# Mutating a nanobody against a bacterial NIPSNAP protein

The target is a bacterial NIPSNAP domain-containing protein: MIFEMRIYTIKIGQLNNYINHFETIGMPIISKYATLVGYWHTEIGELNQVIHIWSYHDLNERSQKRIELYKDSEWLTEFIPEAMNMLEKQESKILSAANFSPIK

The starting binder is a nanobody (VHH): DVQLVESGGGLVQPGGSLRLSCAASGFTFGKRIMGWFRQAPGKEREFIGAILVELGVIFYAVSVKGRFTISRDNSKNTLYLQMNSLRPEDTAVYYCAALAEHPSGSTAYLYWGQGTLVTVSS

Structure prediction before any mutation:
Amino acid sequence: MIFEMRIYTIKIGQLNNYINHFETIGMPIISKYATLVGYWHTEIGELNQVIHIWSYHDLNERSQKRIELYKDSEWLTEFIPEAMNMLEKQESKILSAANFSPIK
Amino acid sequence: DVQLVESGGGLVQPGGSLRLSCAASGFTFGKRIMGWFRQAPGKEREFIGAILVELGVIFYAVSVKGRFTISRDNSKNTLYLQMNSLRPEDTAVYYCAALAEHPSGSTAYLYWGQGTLVTVSS
């Protein structure tokens, strides 16, 4: 099991719009291809960020599922256009769980 | 350094055509999602279309589907937008963007070009 942490910086004033767009449009689509572990936004510190973690069996599955996602017509026409208008920056990290982690 | 340089904008009559170019440097072109956006005066930036360069998968906004075509030349690291059947409502500054997707965990900034003005007017 591997995890991917994604950290997106959202344009000032667009955070709630981005989260609503993901909840209503993005999440129903991406759920077909990936398993959500958690989805947060920053409260203190570097503001206007969403932080979300996904799980995959391995890196090969992640690669295959991301390819399938970017061939999904609803993802490309209904989610991506508005989402890309609200984003400033994307960061990603691939993670392995420690043995004591409640999610591993 | 990442640089995106748009060119090919100008004045064109309704029903006319223009081809925009975006010369890209400072990143691995084949690993990016590359896109076109536009911004008309007083309006929010509007997505036009994008290409997943590695796979050749292209997608368009409904407002331009059938009139605009995205292509690329990987040997020149160049993205193109062919705009046909232009209308006055297509008047905008057109931006090229590098939309990063990187599996190795690097930081991927969204990069924007300076824009090229397209005016559709009789």
């Amino acid at each position: 099991m591997i995890f991917e942490m994604r950290i997106y910086t959202i344009k000032i004033g667009q955070l709630n719009n981005y989260i609503n767009h993901f909840e209503t449009i993005g999440m129903p689509i991406i759920s077909k291809y990936a398993t959500l572990v958690g989805y947060w936004h920053t409260e203190i510190g570097e503001l206007n960020q969403v932080i979300h973690i996904w799980s995959y069996h391995d890196l090969n599955e992640r690669s295959q599922k991301r390819i399938e996602l970017y061939k999904d017509s609803e993802w490309l026409t209904e989610f991506i256009p508005e989402a890309m208008n609200m984003l400033e920056k994307q960061e990603s990290k691939i993670l392995s769980a420690a043995n004591f982690s409640p999610i591993k | 350094d990442v640089q995106l340089v748009e060119s090919g904008g100008g004045l064109v009559q309704p029903g006319g055509s223009l081809r925009l170019s975006c010369a890209a440097s400072g990143f691995t072109f084949g690993k990016r999602i590359m896109g076109w956006f536009r911004q008309a005066p007083g309006k929010e930036r509007e997505f036009i279309g994008a290409i997943l360069v590695e796979l050749g998968v292209i997608f368009y906004a409904v407002s331009v589907k059938g009139r605009f075509t995205i292509s690329r030349d990987n040997s020149k690291n160049t993205l193109y937008l062919q705009m046909n059947s232009l209308r006055p409502e297509d008047t905008a500054v057109y931006y090229c963007a590098a939309l990063a997707e990187h599996p190795s965990g690097s930081t991927a900034y969204l990069y924007w070009g300076q824009g090229t003005l397209v005016t559709v007017s009789s």

The site combines a helical surface of the target, including Tyr70, Leu76, Ile80 and Met84, with the loop residue Leu87 and a strand running from Glu88 to Ser92. Residues are numbered sequentially along each chain, not by an antibody scheme.

Every structure and every effect on binding here is a model's prediction, not a measurement. Each mutant is built on and compared with the working design, the best nanobody so far. At first this is the starting sequence, which the model cannot place reliably on the target.

## 1. What do P103G, S106T and Y109A do in CDR3?

Result: The mutant scores about level with the starting design, which is kept. Neither has a dependable placement, so no contacts can be compared.

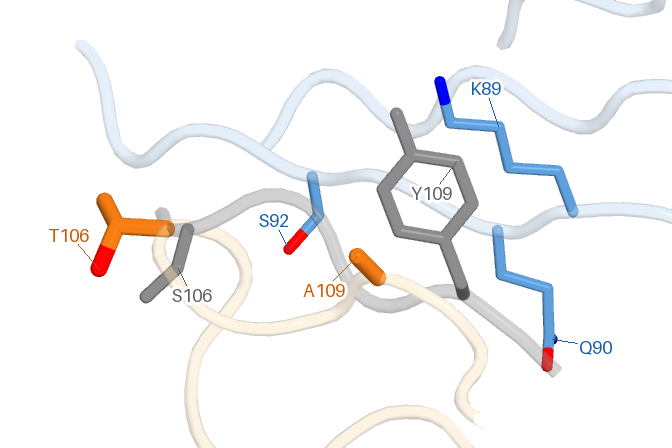
S106T and Y109A are shown with old side chains in gray, new ones in orange, and target Lys89, Gln90 and Ser92 in blue. Only one of the repeated predictions is pictured each time, with dashes for its possible hydrogen bonds; a bond that most other predictions lack is treated as absent in the text.

## 2. How does L52Y in CDR2 fare?

Result: L52Y is predicted to impair binding and is dropped. An aromatic ring replaces a smaller aliphatic side chain, but with both poses uncertain, contacts cannot explain the loss.

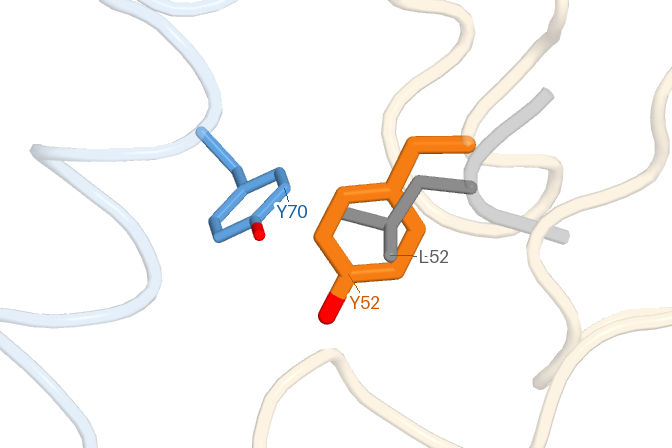
L52Y is shown with target Tyr70.

## 3. What follows from V57D in CDR2?

Result: V57D scores below the working design, so valine stays. The negative charge may be unwelcome in place of a hydrophobic group, though there is no trustworthy pose to check this against.

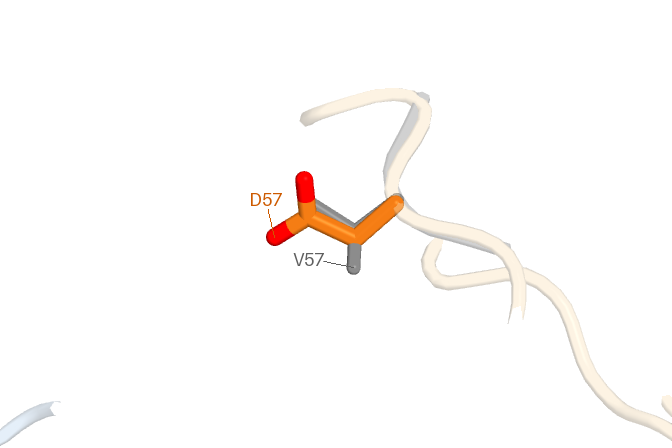
V57D is shown with the old binder laid onto the new pose and no target residue near enough to draw.

## 4. What does L110M do in CDR3?

Result: L110M comes out far ahead in the prediction and becomes the working design. The nanobody now takes a defined position. Its Met110 rests against target Met84, Leu87 and Glu88, and forms a backbone-to-backbone hydrogen bond with Glu88.

Leucine has the same backbone groups, so the difference probably lies in side-chain shape. Flexible, unbranched methionine may fit where the target's helix gives way to its strand, letting the two backbones meet.

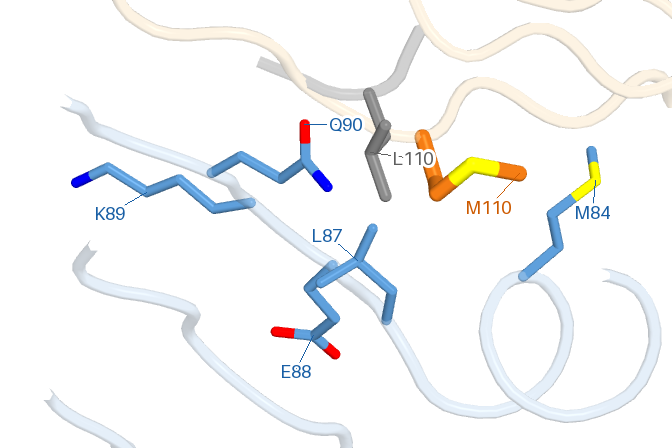
L110M is shown with target Met84, Leu87, Glu88, Lys89 and Gln90.

## 5. How do L55I, F59P and A108S act together?

Result: The mutant is far less likely to bind, by the model, and is discarded. It has no reliable pose. In the working design, CDR2 sets Leu55 against target Tyr70 and Phe59 against target Leu76 and Ile80, while Ala108 in CDR3 pairs its backbone with that of target Gln90. Proline removes an aromatic ring and constrains the backbone, making it a plausible cause, but any of the three mutations could contribute.

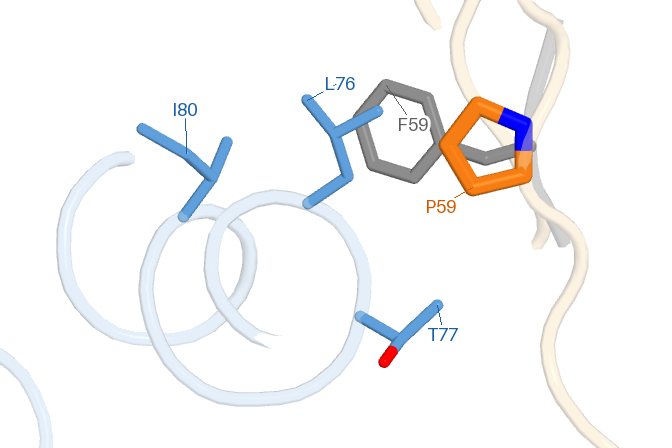
F59P is shown with target Leu76, Thr77 and Ile80.

## 6. What is the effect of I33L, L99R and Y109R?

Result: The combination comes out behind in the prediction and is not kept. In CDR1, Leu33 meets target Met84 as isoleucine does. In CDR3, Arg99 trades leucine's packing against target Leu87 and Gln90 for a hydrogen bond to Gln90, and lies near target Arg6 and Arg66. Arg109 keeps tyrosine's contact with target Lys89 but puts a like charge beside it.

Elsewhere, binder Arg32 loses its hydrogen bond to target Gln90, and binder Thr107 parts from target Lys89. Charge repulsion may contribute, though no mutation is isolated here.

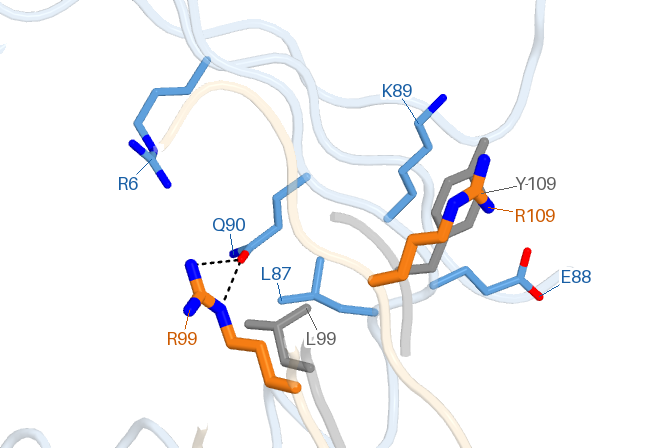
L99R and Y109R are shown with target Arg6, Leu87, Lys89 and Gln90.

## 7. How does M110I in CDR3 compare?

Result: M110I scores far below the working design and is rejected. The model no longer settles on a pose, so methionine's contacts with target Met84, Leu87 and Glu88 have no clear counterpart. Isoleucine is hydrophobic too, but branched like leucine, which suggests that shape matters here.

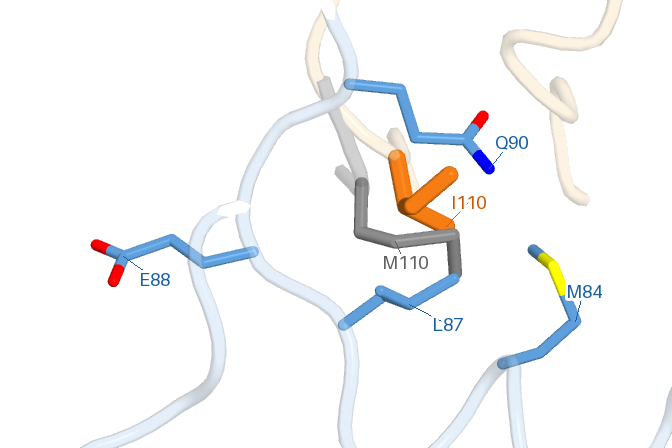
M110I is shown with target Met84, Leu87, Glu88 and Gln90.

## 8. What happens with F59M in CDR2?

Result: F59M is predicted to impair binding severely, and Phe59 stays. Its ring lies on target Leu76 and Ile80, whereas the mutant cannot be placed with confidence. This helical patch may need a broad, flat hydrophobic surface that neither methionine nor proline supplies.

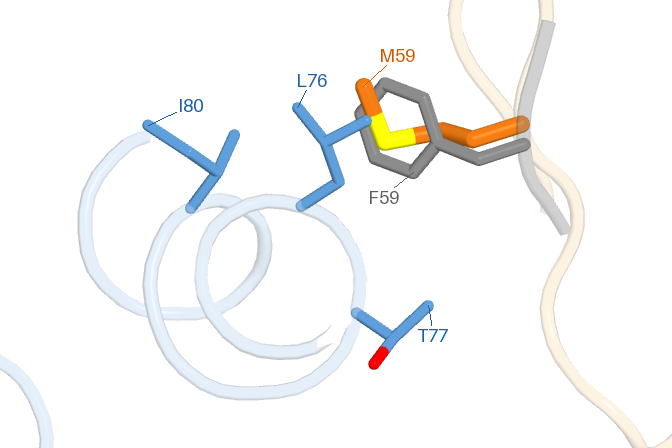
F59M is shown with target Leu76, Thr77 and Ile80.

## 9. Where does M110R in CDR3 rank?

Result: M110R falls far behind in the prediction and is set aside. The defined pose disappears. Arginine is long and flexible, but its charged tip probably suits target Met84 and Leu87 much less than methionine's nonpolar end does.

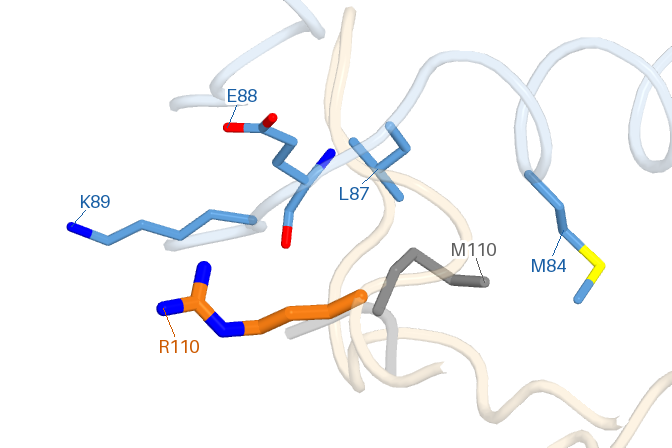
M110R is laid onto the earlier design's pose, with target Met84, Leu87, Glu88 and Lys89.

## 10. What does L52M do in CDR2?

Result: L52M makes the nanobody less likely to bind, by the model, so leucine is retained. Both side chains lie against target Tyr70 and Leu76, and the contacts do not account for the difference.

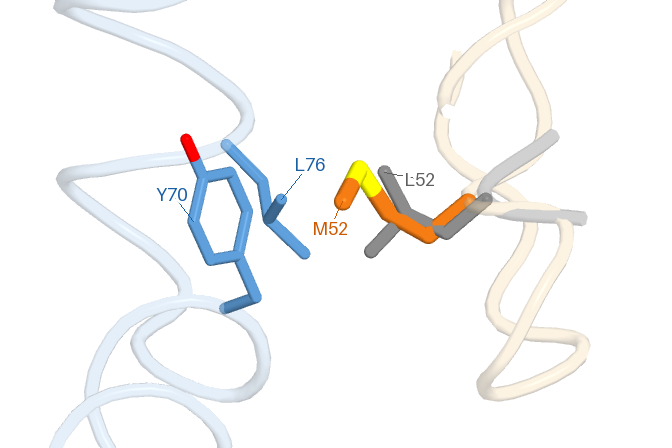
L52M is shown with target Tyr70 and Leu76.

## 11. How does L52Y fare with Met110 present?

Result: L52Y again scores below the working design and is dropped. Leu52 bridges target Tyr70 and Leu76, while Tyr52 reaches only Tyr70. Binder Arg32 also moves away from target Arg6 and loses its hydrogen bond to target Gln90, suggesting that the bulkier ring disturbs the fit beyond CDR2.

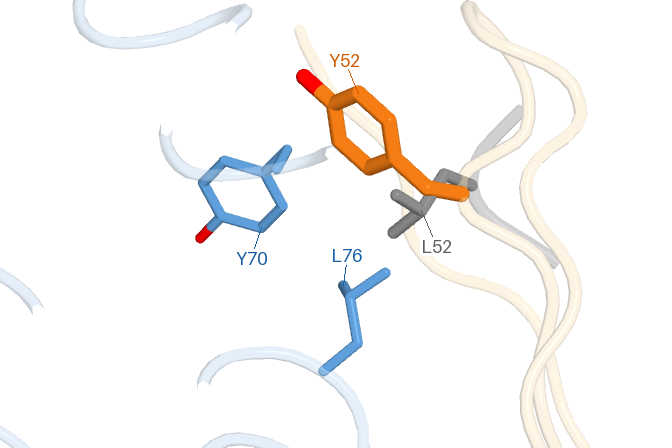
L52Y is shown with target Tyr70 and Leu76.

## 12. What follows from V57I in CDR2?

Result: V57I is predicted to improve binding and joins the working design. Valine only grazes target Leu76, while isoleucine brushes target Tyr70, Lys71 and Leu76. The contacts remain light, but the extra carbon may cover more of the helical surface. A preference for hydrophobic bulk would also fit the setback with aspartate.

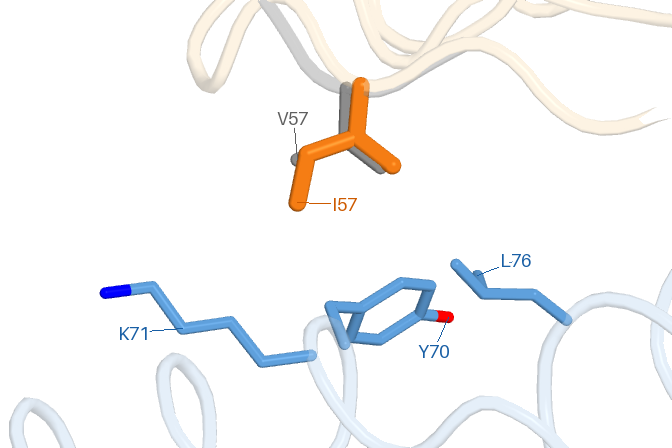
V57I is shown with target Tyr70, Lys71 and Leu76.

## 13. How do F29S and E101N act together?

Result: The pair comes out ahead in the prediction, and both mutations are carried forward. F29S removes an aromatic ring from CDR1, and E101N removes a negative charge from CDR3. Neither position touches the target consistently, before or after, so the contacts leave the gain unexplained and neither mutation can be credited alone.

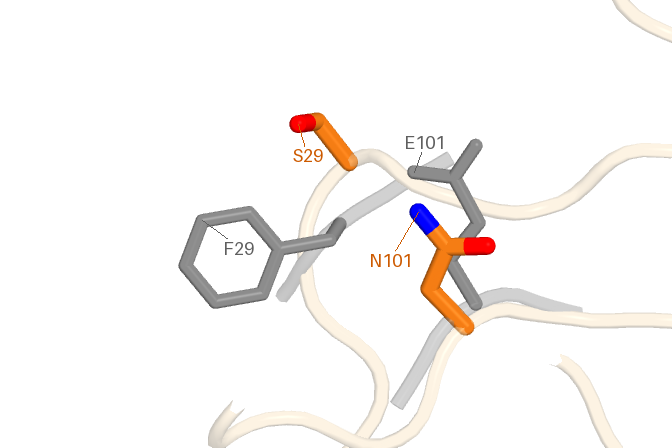
F29S and E101N are shown with no target residue close enough to draw.

## 14. What is the effect of M110T in CDR3?

Result: M110T scores far below the working design, which keeps methionine. Threonine preserves the backbone pairing with target Glu88 and adds a hydrogen bond to the backbone of target Leu87, but gives up the packing against Met84, Leu87 and Glu88. The short polar side chain seems unable to fill methionine's place.

The wider interface shifts too. Binder Leu55 moves from target Tyr70 to Lys71, binder Leu52 leaves target Leu76, and framework Arg45 loses a backbone hydrogen bond to target Asn85. New contacts from binder Phe59 to target Thr77 and binder Leu99 to target Met84 do not appear to compensate.

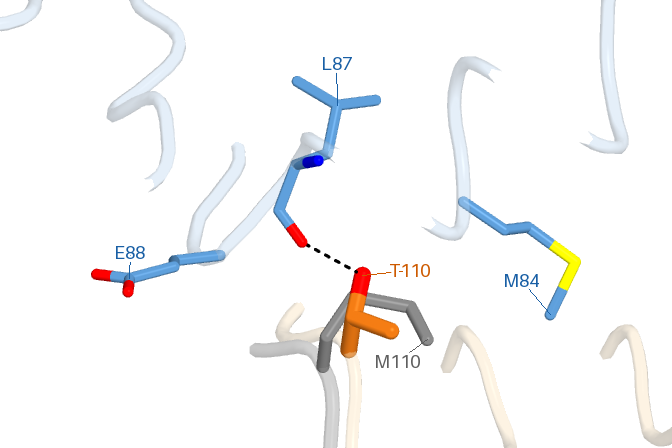
M110T is shown with target Met84, Leu87 and Glu88.

## 15. What happens with E54S in CDR2?

Result: E54S leaves predicted binding about unchanged and is not adopted. Neither glutamate nor serine has a lasting target contact. Nearby, binder Ile57 takes over from Leu52 against target Leu76, and binder Leu55 gains contact with target Lys71, with little apparent net effect.

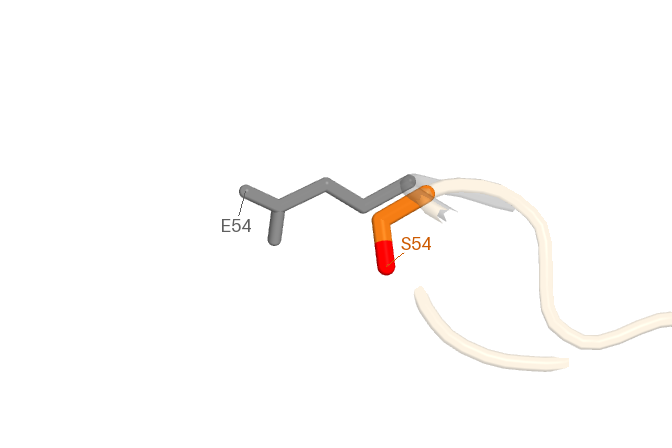
E54S is shown with no target residue near enough to draw.

## 16. Where does the combination of L52M, L99K and M110R rank?

Result: The mutant is far less likely to bind, by the model, and is discarded. It has no dependable pose. Three hydrophobic contacts are altered: binder Leu52 with target Tyr70 and Leu76, binder Leu99 with target Leu87 and Gln90, and binder Met110 with the patch around target Met84. M110R alone unsettles the pose in mutant 9 and may suffice here, while the share due to L99K is unknown.

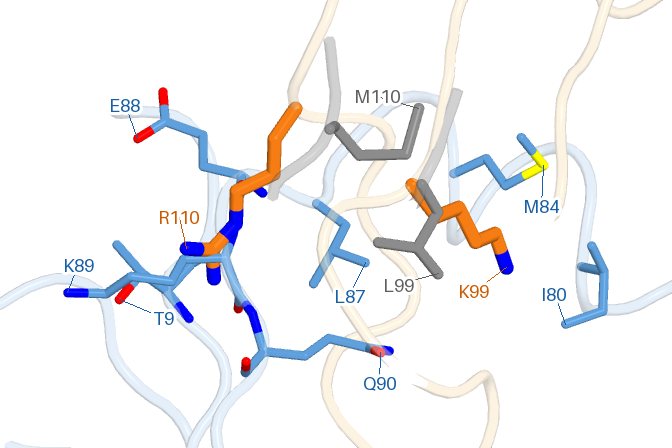
L99K and M110R are laid onto the earlier design's pose, with target residues including Met84, Leu87, Glu88 and Gln90.

## 17. How does M110F in CDR3 compare?

Result: M110F is predicted to impair binding greatly, so Met110 remains. Phenylalanine keeps the contacts with target Met84, Leu87 and Glu88, including the backbone hydrogen bond, while binder Leu55 loses touch with target Tyr70. The rigid ring may shift how the nanobody sits, but the contacts do not explain so large a drop.

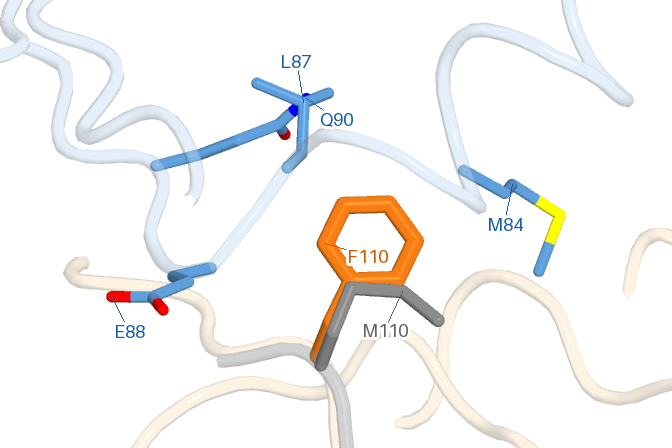
M110F is shown with target Met84, Leu87, Glu88 and Gln90.

## 18. What do K31I, H102D and Y109R do together?

Result: The mutant scores above the working design and replaces it. Positions 31 in CDR1 and 102 in CDR3 make no consistent target contact in either form. Arg109 lies against target Lys89, as tyrosine does, despite the like charge.

Binder Ser106 gains a backbone-to-backbone hydrogen bond with target Ser92, extending the pairing of CDR3 along the strand. This may underlie the gain, but it cannot be assigned to one mutation. Y109R also occurs in the lower-scoring mutant 6, so its own effect is unresolved.

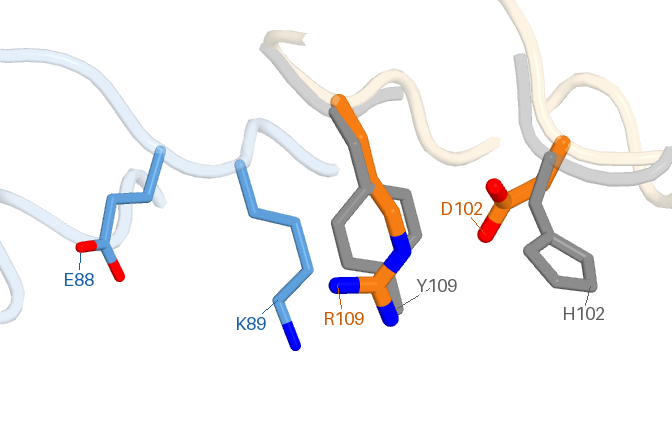
Y109R and H102D are shown with target Glu88 and Lys89.

## 19. What follows from T107V in CDR3?

Result: T107V comes out roughly even in the prediction, and threonine stays. Swapping a hydroxyl for a methyl keeps the contact with target Lys89 and adds one with target Glu91, without clear benefit.

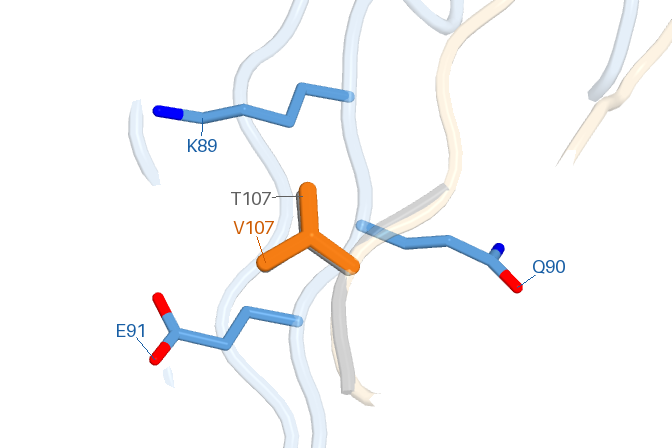
T107V is shown with target Lys89, Gln90 and Glu91.

## Which design ranks highest overall?

Mutant 18 does, carrying F29S, K31I, V57I, E101N, H102D, Y109R and L110M. It scores far above the start, and the model is confident of its interface.

Its sequence is: DVQLVESGGGLVQPGGSLRLSCAASGFTSGIRIMGWFRQAPGKEREFIGAILVELGIIFYAVSVKGRFTISRDNSKNTLYLQMNSLRPEDTAVYYCAALANDPSGSTARMYWGQGTLVTVSS

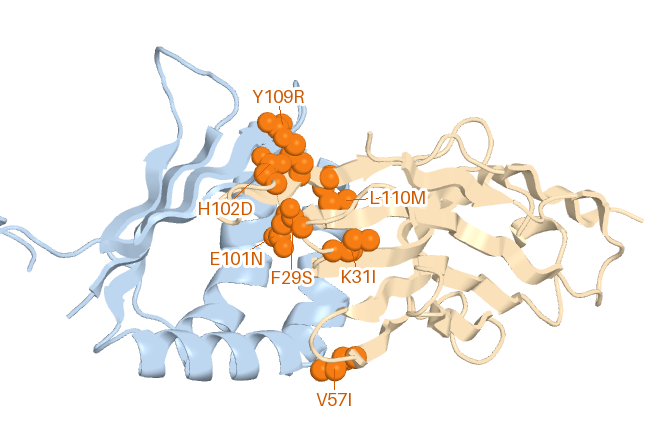
The whole final complex is shown with the target in pale blue, the binder in pale orange, and side chains that differ from the start as orange spheres.

## What does this target want from a binder?

The predictions favor a CDR3 that runs along the target strand, with the backbones of binder Ser106, Ala108 and Met110 bonded to those of target Ser92, Gln90 and Glu88. At position 110 they strongly favor methionine, apparently because it is flexible, unbranched and nonpolar against target Met84 and Leu87. Leucine, isoleucine, threonine, arginine and phenylalanine all score far lower.

On the helical surface, they favor a hydrophobic CDR2: aromatic Phe59 over target Leu76 and Ile80, Leu52 across target Tyr70 and Leu76, and Ile57 beside target Lys71. Binder Leu55 and Ile33 add contacts with target Tyr70 and Met84, and framework Phe37, Arg45 and Phe47 cover the region from target Pro81 to Asn85, though none of these is tested singly.

By the model, the changes to avoid are replacing Met110 or Phe59, putting methionine or tyrosine at 52, and putting aspartate at 57. Positive charge at binder position 99, near the target's arginines, also looks unfavorable, although that evidence comes only from combined mutations.